# A minibinder against arylmalonate decarboxylase

## The starting design and how it sits

The starting design is a helical minibinder of 65 residues, set against arylmalonate decarboxylase from Alphaproteobacteria.

Target sequence: MSDTTPSVRIGLILPSGNILAEGQIHDMLPPTIGLHVTRLRLTGSSDADLDGMLADLSQAASLVADTRPDLIAFNCTAVSTRHPGSDREIAESIESETGIPTITTGSALLEGLRALKARRIVLVTPYIDAVVARETAFFEWHGIEVLAALGADINGNWEMAQEPEQRWQEMCLSAQDDRADAYVLSCTAIRTHDIIAPLEEALKRPVLTSNQALAWLALRRTGAAQARPGFGKLMQMPVEDGQKHQGGKK

Starting binder sequence: MTDDEKLFAEIIDAFYDDYVEIQKKGGTFREFLKYLYQYYKNGDIKQDYPRFIKQYGYTEEDFAN

This is the structural model for those sequences.
């Protein structure tokens, strides 16, 4: 019996201060998926920090493109949800530079919510108020109603990573709203991947995280989609006909 | 950015602090739009507010009391 499953490699662009996303995404991806990481300067979430990251985007894109991946994934929630269209503009900029199909964390969250038919969410973040407000406005622009938006007033990636998963779990439960179709634990620099399934059981609703949604969309866009148990309903969604046939377009 | 995306960004940038305060009190984005209606009604908003709220399916009548 021949094995026709394609070899897939993903280029990940990650904030320089993020110590958590690589491990979380590796755990969520099948072991046959290659992951190649390039970092881009970002250690905080101020407007100056985010502008600085965008100024260096072309160099980061060219570095990760040297690995010749099937897909580039830009993995920063705050930057890709900063304004309406930020997700699209970042992806288009990287695609124009490299010729490689690109996704962002912001787009992955939107696509994950739409795949779950979720229109009303509770948004839980580690962020300062400014970032929470902009991310909320981003979701609202895209037709996702944010019933509640919570932040933890943490600016630095290192400090975010020191918080235990229980903090995000407790914030999410404290904002439980029966009107919510889904809950979003936003940010790639917080400890979330082990609490997705327990939270879904407690809330009786899907739970998305930034890293989960990115991994999920990367698998679908490269034709490597498969159910991944233990990472919530999104990662167990049925594979859509035709999308796995179109993975890896060049 | 499209013209509508630029309009969104201009309004958010202009009224950012007000939106943050509404969120801190548990207010929603819809409540922010209603808050902006007072500025529009008084002629104190420079951006095209009717076009902005139309993106969310609202008309001026939805926020007029």
């Amino acid at each position: 019996m021949s094995d026709t499953t394609p070899s897939v490699r993903i280029g990940l662009i990650l904030p320089s201060g993020n110590i958590l996303a690589e491990g979380q995404i590796h755990d969520m991806l099948p072991p046959t998926i290659g992951l190649h990481v390039t970092r881009l300067r970002l250690t905080g979430s101020s407007d100056a920090d985010l502008d600085g990251m965008l100024a260096d985007l072309s160099q980061a894109a060219s570095l990760v493109a040297d690995t010749r991946p099937d897909l580039i994934a830009f993995n920063c929630t705050a930057v890709s949800t900063r304004h309406p269209g930020s997700d699209r503009e970042i992806a288009e900029s990287i695609e124009s530079e490299t010729g490689i199909p690109t996704i962002t964390t912001g787009s992955a969250l939107l696509e994950g919510l739409r795949a779950l038919k979720a229109r009303r969410i509770v948004l839980v973040t580690p962020y300062i108020d400014a970032v929470v407000a902009r991310e909320t406005a981003f979701f609202e622009w895209h037709g996702i109603e944010v019933l509640a938006a919570l932040g933890a007033d943490i600016n630095g990636n290192w400090e975010m990573a020191q918080e235990p998963e229980q903090r995000w779990q407790e914030m999410c439960l404290s904002a439980q709203d029966d009107r919510a179709d889904a809950y979003v634990l936003s940010c790639t620099a917080i400890r979330t991947h082990d609490i997705i399934a327990p939270l879904e059981e407690a809330l009786k609703r899907p739970v998305l995280t930034s890293n989960q949604a990115l991994a999920w969309l990367a698998l679908r866009r490269t034709g490597a989609a498969q159910a991944r148990p233990g990472f919530g309903k999104l990662m167990q969604m049925p594979v859509e006909d035709g999308q796995k046939h179109q993975g890896g377009k060049k | 950015m499209t013209d509508d995306e630029k309009l969104f960004a201009e309004i958010i940038d202009a009224f950012y602090d007000d939106y943050v305060e509404i969120q801190k009190k548990g207010g929603t984005f819809r409540e922010f739009l209603k808050y902006l209606y007072q500025y529009y009604k008084n002629g104190d908003i420079k951006q095209d507010y009717p076009r902005f709220i139309k993106q969310y399916g609202y008309t001026e009548e939805d926020f007029a009391n």

All structures here are predicted, and each effect comes from comparing computed interfaces, with nothing measured.

The binder's first helix supplies most of the contacts. Its early turns lie by the target's Pro84, Arg88 and Trp141, and the rest follows a target helix from Ala137 toward Asp129. The binder's second and third helices reach the target around Glu140 and Trp141.

Each variant is compared with the baseline, meaning the best design so far. Mutations always refer to the binder.

## The first helix, from the target's Trp141 to Asp129

Is the p.Asp4Met variant predicted to hold onto the target as well as before? Yes, about as well. The binder's Asp4, near the beginning of the first helix, rests against the target's Trp141, and methionine does the same. A flexible, nonpolar side chain might seem a better partner for tryptophan than an acid, but it finds no new target residue to touch. The baseline keeps Asp4.

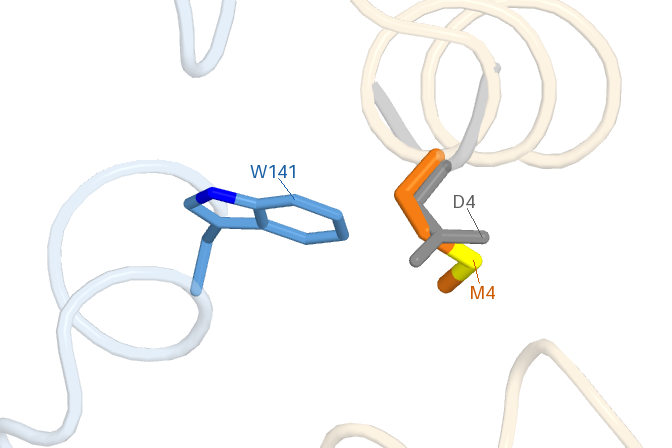
The p.Asp4Met mutation beside the target's Trp141, with the old side chain in gray, the new one in orange and target residues in blue. Here and below, any dashes link polar atoms that lie close in one sampled model; the text counts only contacts that most of the models share.

What is the verdict on p.Phe8Thr: a help, a hindrance, or neither for predicted binding? A major hindrance. One turn further along the helix, the binder's Phe8 touches the target's Pro84, Ala137 and Trp141, bridging a loop and a helix. With threonine there, the binder cannot be placed reliably on the target. A short, partly polar side chain probably cannot fill the space that the ring occupies.

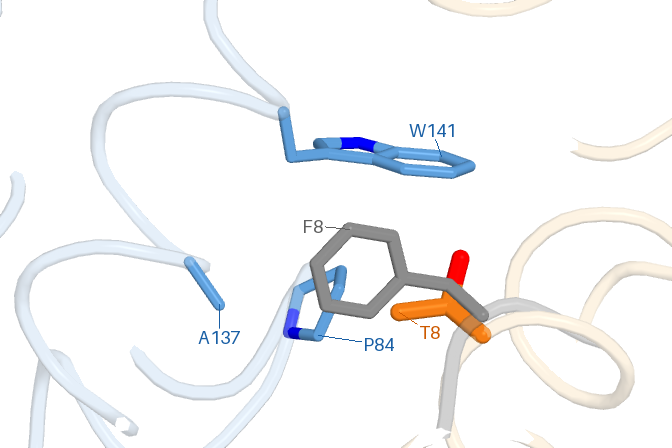
The p.Phe8Thr variant laid onto the baseline's pose, with the target's Pro84, Ala137 and Trp141.

If the baseline acquires p.Tyr19Phe, which way is binding expected to move? Upward, and by a long way. The binder's Tyr19 lies against the target's Ala133 and Thr136, and phenylalanine keeps both contacts while shedding the hydroxyl group. Elsewhere, the binder's Gln23 gains a hydrogen bond to the backbone of the target's Ala133, while the binder's Ile12 loses touch with the target's Ala137.

A plausible reading is that this patch of small side chains suits a plain ring, since burying a hydroxyl without a partner costs energy. The variant becomes the baseline, and Phe19 is carried forward.

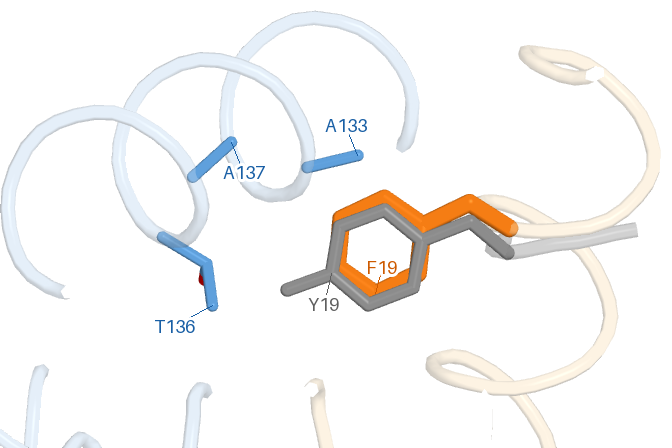
The p.Tyr19Phe mutation with the target's Ala133, Thr136 and Ala137.

What does p.Phe8Ser do to modelled binding? It weakens it severely. The binder gives up the ring that spans the target's Pro84, Ala137 and Trp141, and no dependable arrangement of the complex emerges. Serine is polar and even smaller than threonine, so it presumably leaves the same nonpolar surface uncovered.

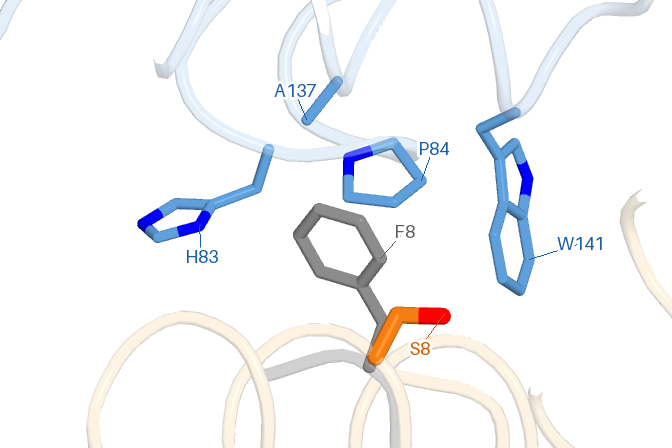
The p.Phe8Ser variant superimposed on the baseline's pose, with the target's His83, Pro84, Ala137 and Trp141.

Judge the p.Phe8Val variant: does predicted binding drop? Yes, it drops. Valine still touches the target's Pro84 and Trp141 but no longer reaches Ala137. Further along, the binder's Tyr16 loses its hydrogen bond to the target's Ala130 backbone and its contact with Arg134, and the binder's Gln23 loses its bond to the target's Ala133 backbone. The binder's Ile12 regains the target's Ala137.

Valine has nearly the shape of threonine yet costs less, which suggests that nonpolar character matters here as well as size.

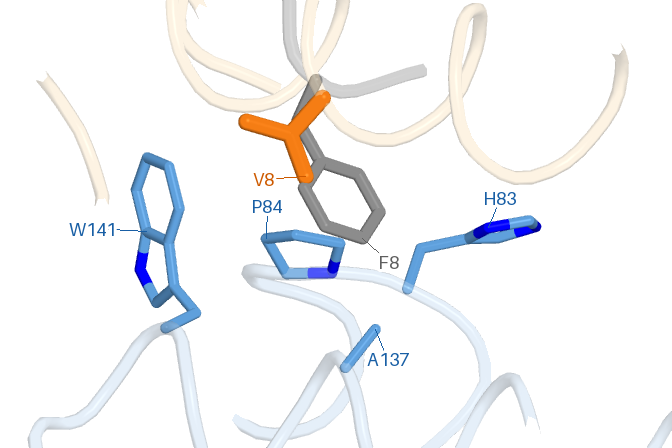
The p.Phe8Val mutation among the target's His83, Pro84, Ala137 and Trp141.

Does the p.Phe8Asn variant keep the baseline's computed grip on the target? No, it holds on far less well. In place of the ring's contacts with the target's Pro84, Ala137 and Trp141, there is no trustworthy bound structure to inspect. Asparagine ends in a flat group, but that amide is small and strongly polar, and is likely a poor match for proline and tryptophan rings. Phe8 stays.

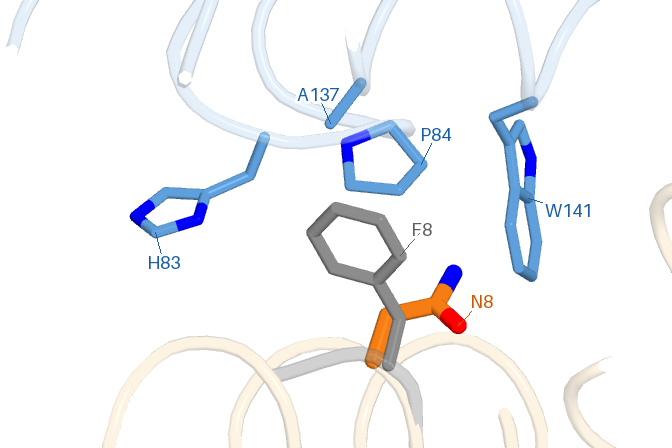
The p.Phe8Asn variant overlaid on the baseline's pose, with the target's His83, Pro84, Ala137 and Trp141.

Would you call p.Val20Asn a help, a hindrance, or neither for expected binding? A hindrance, and a large one. The binder's Val20, late in the first helix, sits against the target's Asp129. Asparagine keeps that contact, and the binder's Ile12 even returns to the target's Ala137, so the contacts do not explain the loss. One possibility is that asparagine, a polar residue and a poor helix former, unsettles this stretch of the binder.

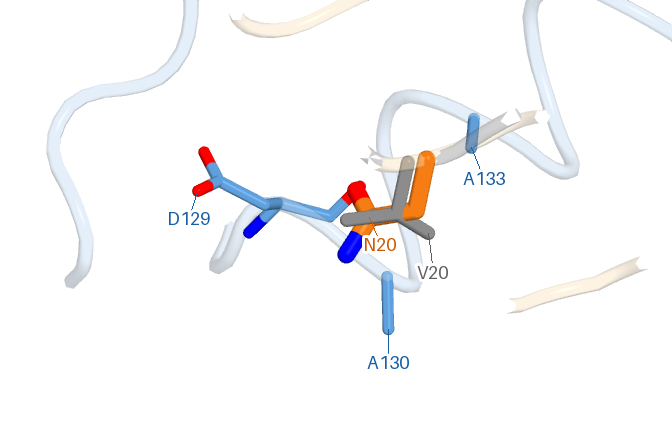
The p.Val20Asn mutation near the target's Asp129, Ala130 and Ala133.

## The second helix and the far end of the first

Suppose the baseline takes on p.Phe29Arg: in which direction does predicted binding go? Sharply downward. In the baseline, Phe29 of the binder's second helix leans on the target's Ala137 and Glu140. Arginine could in principle pair with that glutamate, but the variant has no convincing position on the target. The ring probably provides a close nonpolar fit that a flexible, charged side chain cannot reproduce.

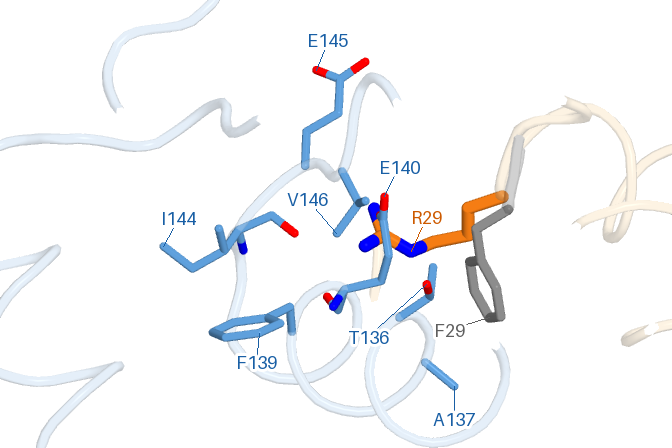
The p.Phe29Arg variant laid onto the baseline's pose, with target residues including Thr136, Ala137, Phe139 and Glu140.

What effect does p.Gln23His have on computed binding? It weakens it greatly. The binder's Gln23 touches the target's Val132 and forms hydrogen bonds to Thr136 and the backbone of Ala133. Histidine lies against the target's Asp129, Val132 and Ala149 and makes neither bond.

Its neighbors change too. The binder's Phe19 trades the target's Thr136 for Ala137, the binder's Phe29 loses that alanine, and the binder's Lys24 loses its salt bridge to the target's Asp129. Glutamine's reach and bonding geometry appear to keep this whole region aligned.

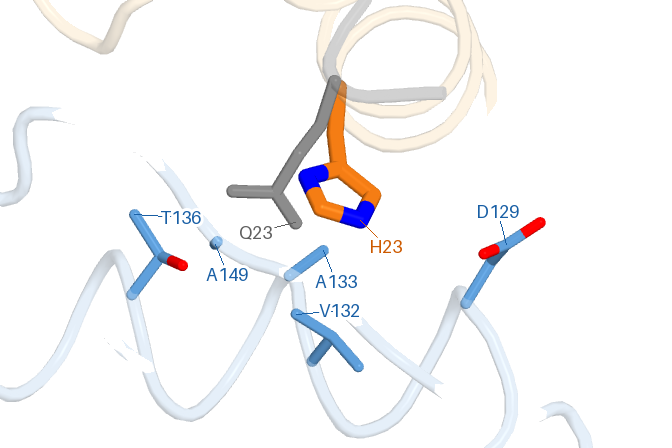
The p.Gln23His mutation with the target's Asp129, Val132, Ala133, Thr136 and Ala149.

Consider the p.Val20Glu variant: does modelled binding fall? Yes, steeply. Where the binder's valine meets the target's Asp129, the mutation would put one acid beside another, and the binder's placement becomes uncertain. Charge repulsion may contribute, but neutral asparagine also fares badly, so the shared cause is more likely the loss of a compact nonpolar side chain.

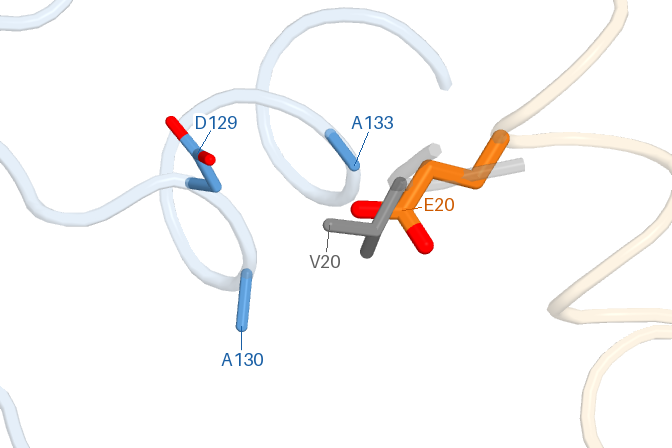
The p.Val20Glu mutation with the target's Asp129, Ala130 and Ala133.

## The first helix beside the target's loop and helix

Is the p.Asp4Phe variant expected to hold the target as firmly as the baseline does? No, it holds on less well. Phenylalanine touches the target's Trp141 just as the binder's aspartate does, so the contacts offer no explanation. Taken with the flat result for methionine, this suggests that extra nonpolar bulk earns nothing at position 4, even beside an aromatic residue.

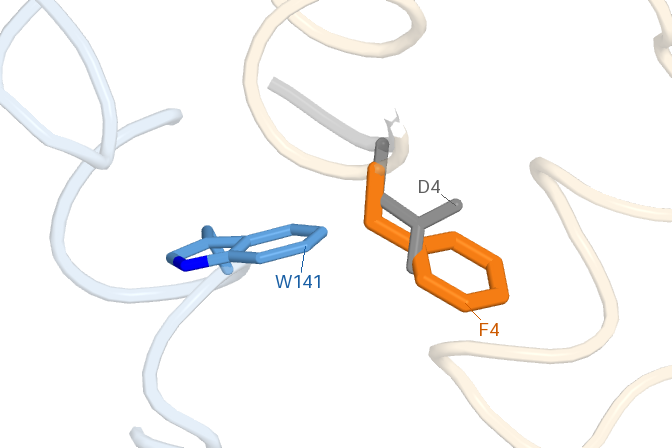
The p.Asp4Phe mutation next to the target's Trp141.

How would you rate p.Glu5Trp for predicted binding: help, hindrance, or neither? A hindrance. The binder's Glu5 rests on the target's Pro84 and Trp141 and forms a salt bridge with Arg88, although it also lies near the like-charged Glu89. Tryptophan keeps the target's Pro84 and Trp141 and spreads over His83, Gly85 and Glu89, but cannot form the salt bridge. The charge pair seems to be worth more than the wider coverage.

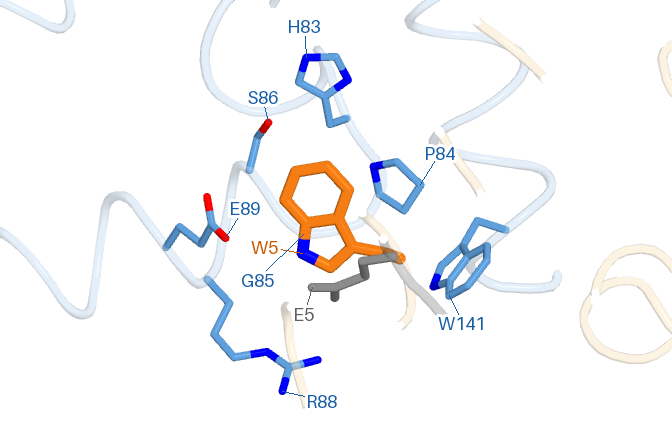
The p.Glu5Trp mutation with target residues including His83, Pro84, Arg88, Glu89 and Trp141.

Were the baseline to acquire p.Phe19His, which way would computed binding move? Far downward. The binder's Phe19 covers the target's Ala133 and Thr136, whereas the histidine variant yields no reliable docked arrangement. Histidine retains a ring, but a smaller one with polar nitrogens. Both it and tyrosine trail phenylalanine, consistent with a patch that disfavors polar groups on the ring.

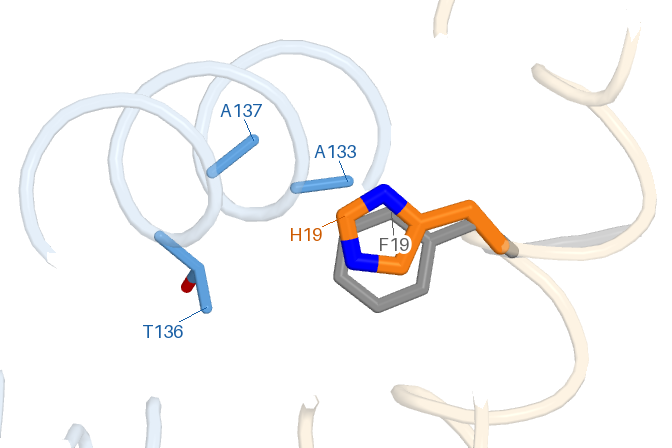
The p.Phe19His variant superimposed on the baseline's pose, with the target's Ala133, Thr136 and Ala137.

## The binder's connecting loop and third helix

What is p.Thr28Ile predicted to do to binding? It weakens it a great deal. The binder's Thr28, in the loop before the second helix, only grazes the target's Leu147. Isoleucine brushes the target's Glu145, Val146 and Leu147, and such light contacts do not account for the result. A threonine just ahead of a helix often caps it through its hydroxyl, so the cost may lie in the binder's own fold, though that is conjecture.

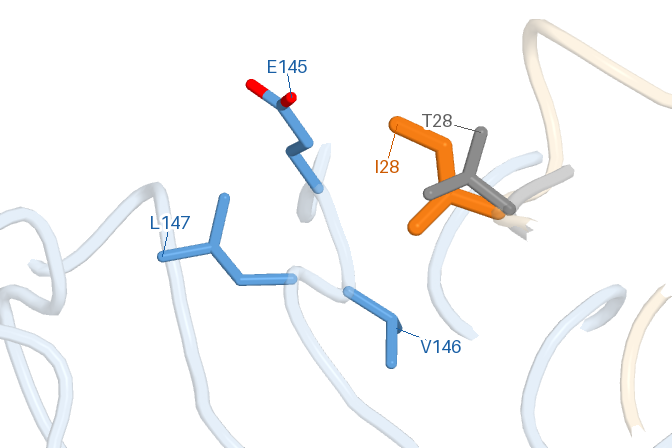
The p.Thr28Ile mutation beside the target's Glu145, Val146 and Leu147.

Weigh up the p.Gln55Val variant: does expected binding drop? No, it holds roughly steady. Gln55, in the binder's third helix, touches the target's Trp141, and valine does too. Since a long polar side chain and a short nonpolar one fare alike, this contact probably asks little of its chemistry. The baseline keeps Gln55.

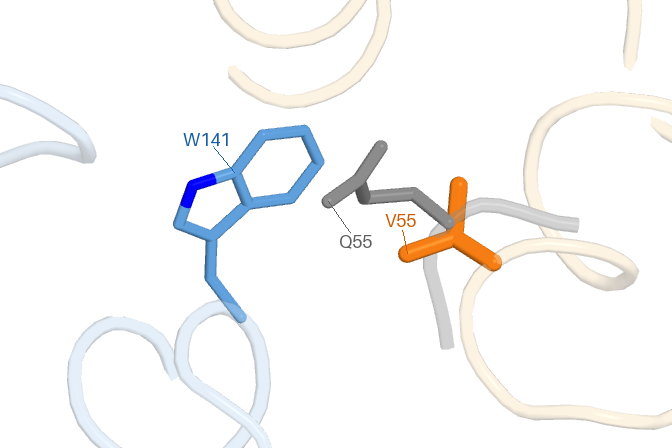
The p.Gln55Val mutation with the target's Trp141.

## The middle of the first helix

Does the p.Tyr16Leu variant hold onto the target as well as before in the prediction? Yes, and even better. The binder's Tyr16 lies across the target's Ala130, Ala133 and Arg134, with a hydrogen bond to the Ala130 backbone. Leucine keeps only the Arg134 contact. Meanwhile, the binder's Met1 comes to touch the target's His83, and the binder's Ile12 regains the target's Ala137.

Leucine is smaller and favors helices, so it may let the first helix settle more comfortably, outweighing the lost hydrogen bond. Leu16 is carried forward.

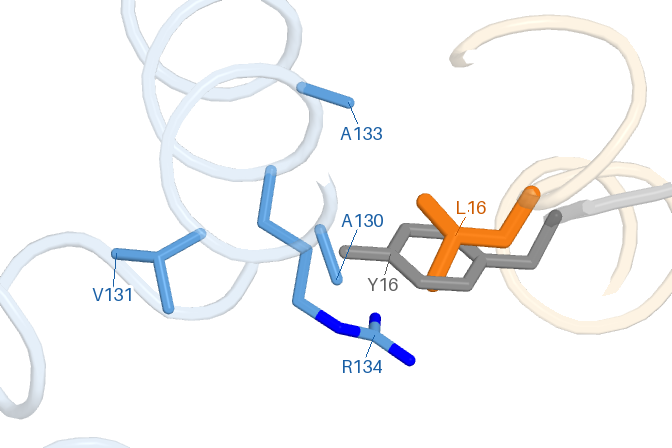
The p.Tyr16Leu mutation with the target's Ala130, Val131, Ala133 and Arg134.

## The whole interface

The best design overall combines p.Tyr19Phe and p.Tyr16Leu. Its predicted binding ranks far above that of the start, and its interface is modelled with confidence.

Final binder sequence: MTDDEKLFAEIIDAFLDDFVEIQKKGGTFREFLKYLYQYYKNGDIKQDYPRFIKQYGYTEEDFAN

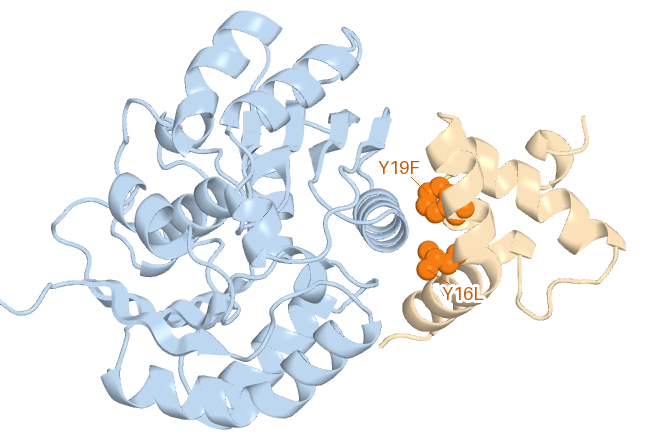
The whole final complex, with the target in pale blue, the binder in pale orange and the side chains that differ from the start as orange spheres.

The predictions favor a binder that presents plain aromatic rings to this target: Phe8 against the target's Pro84, Ala137 and Trp141, Phe19 against its Ala133 and Thr136, and Phe29 against its Ala137 and Glu140. Smaller nonpolar side chains suit binder positions 16 and 20, where leucine and valine lead the residues tried.

They also favor well-placed polar groups, namely the binder's Glu5 for its salt bridge to the target's Arg88, and the binder's Gln23 for its hydrogen bonds to the target's Ala133 and Thr136. The binder's Thr28 is worth keeping despite its faint contact, while position 4 tolerates methionine and position 55 valine.

The predictions argue against shrinking the ring at binder position 8, putting polar or charged side chains at 8, 19, 20 or 29, and introducing rings at 4, 5 or 23.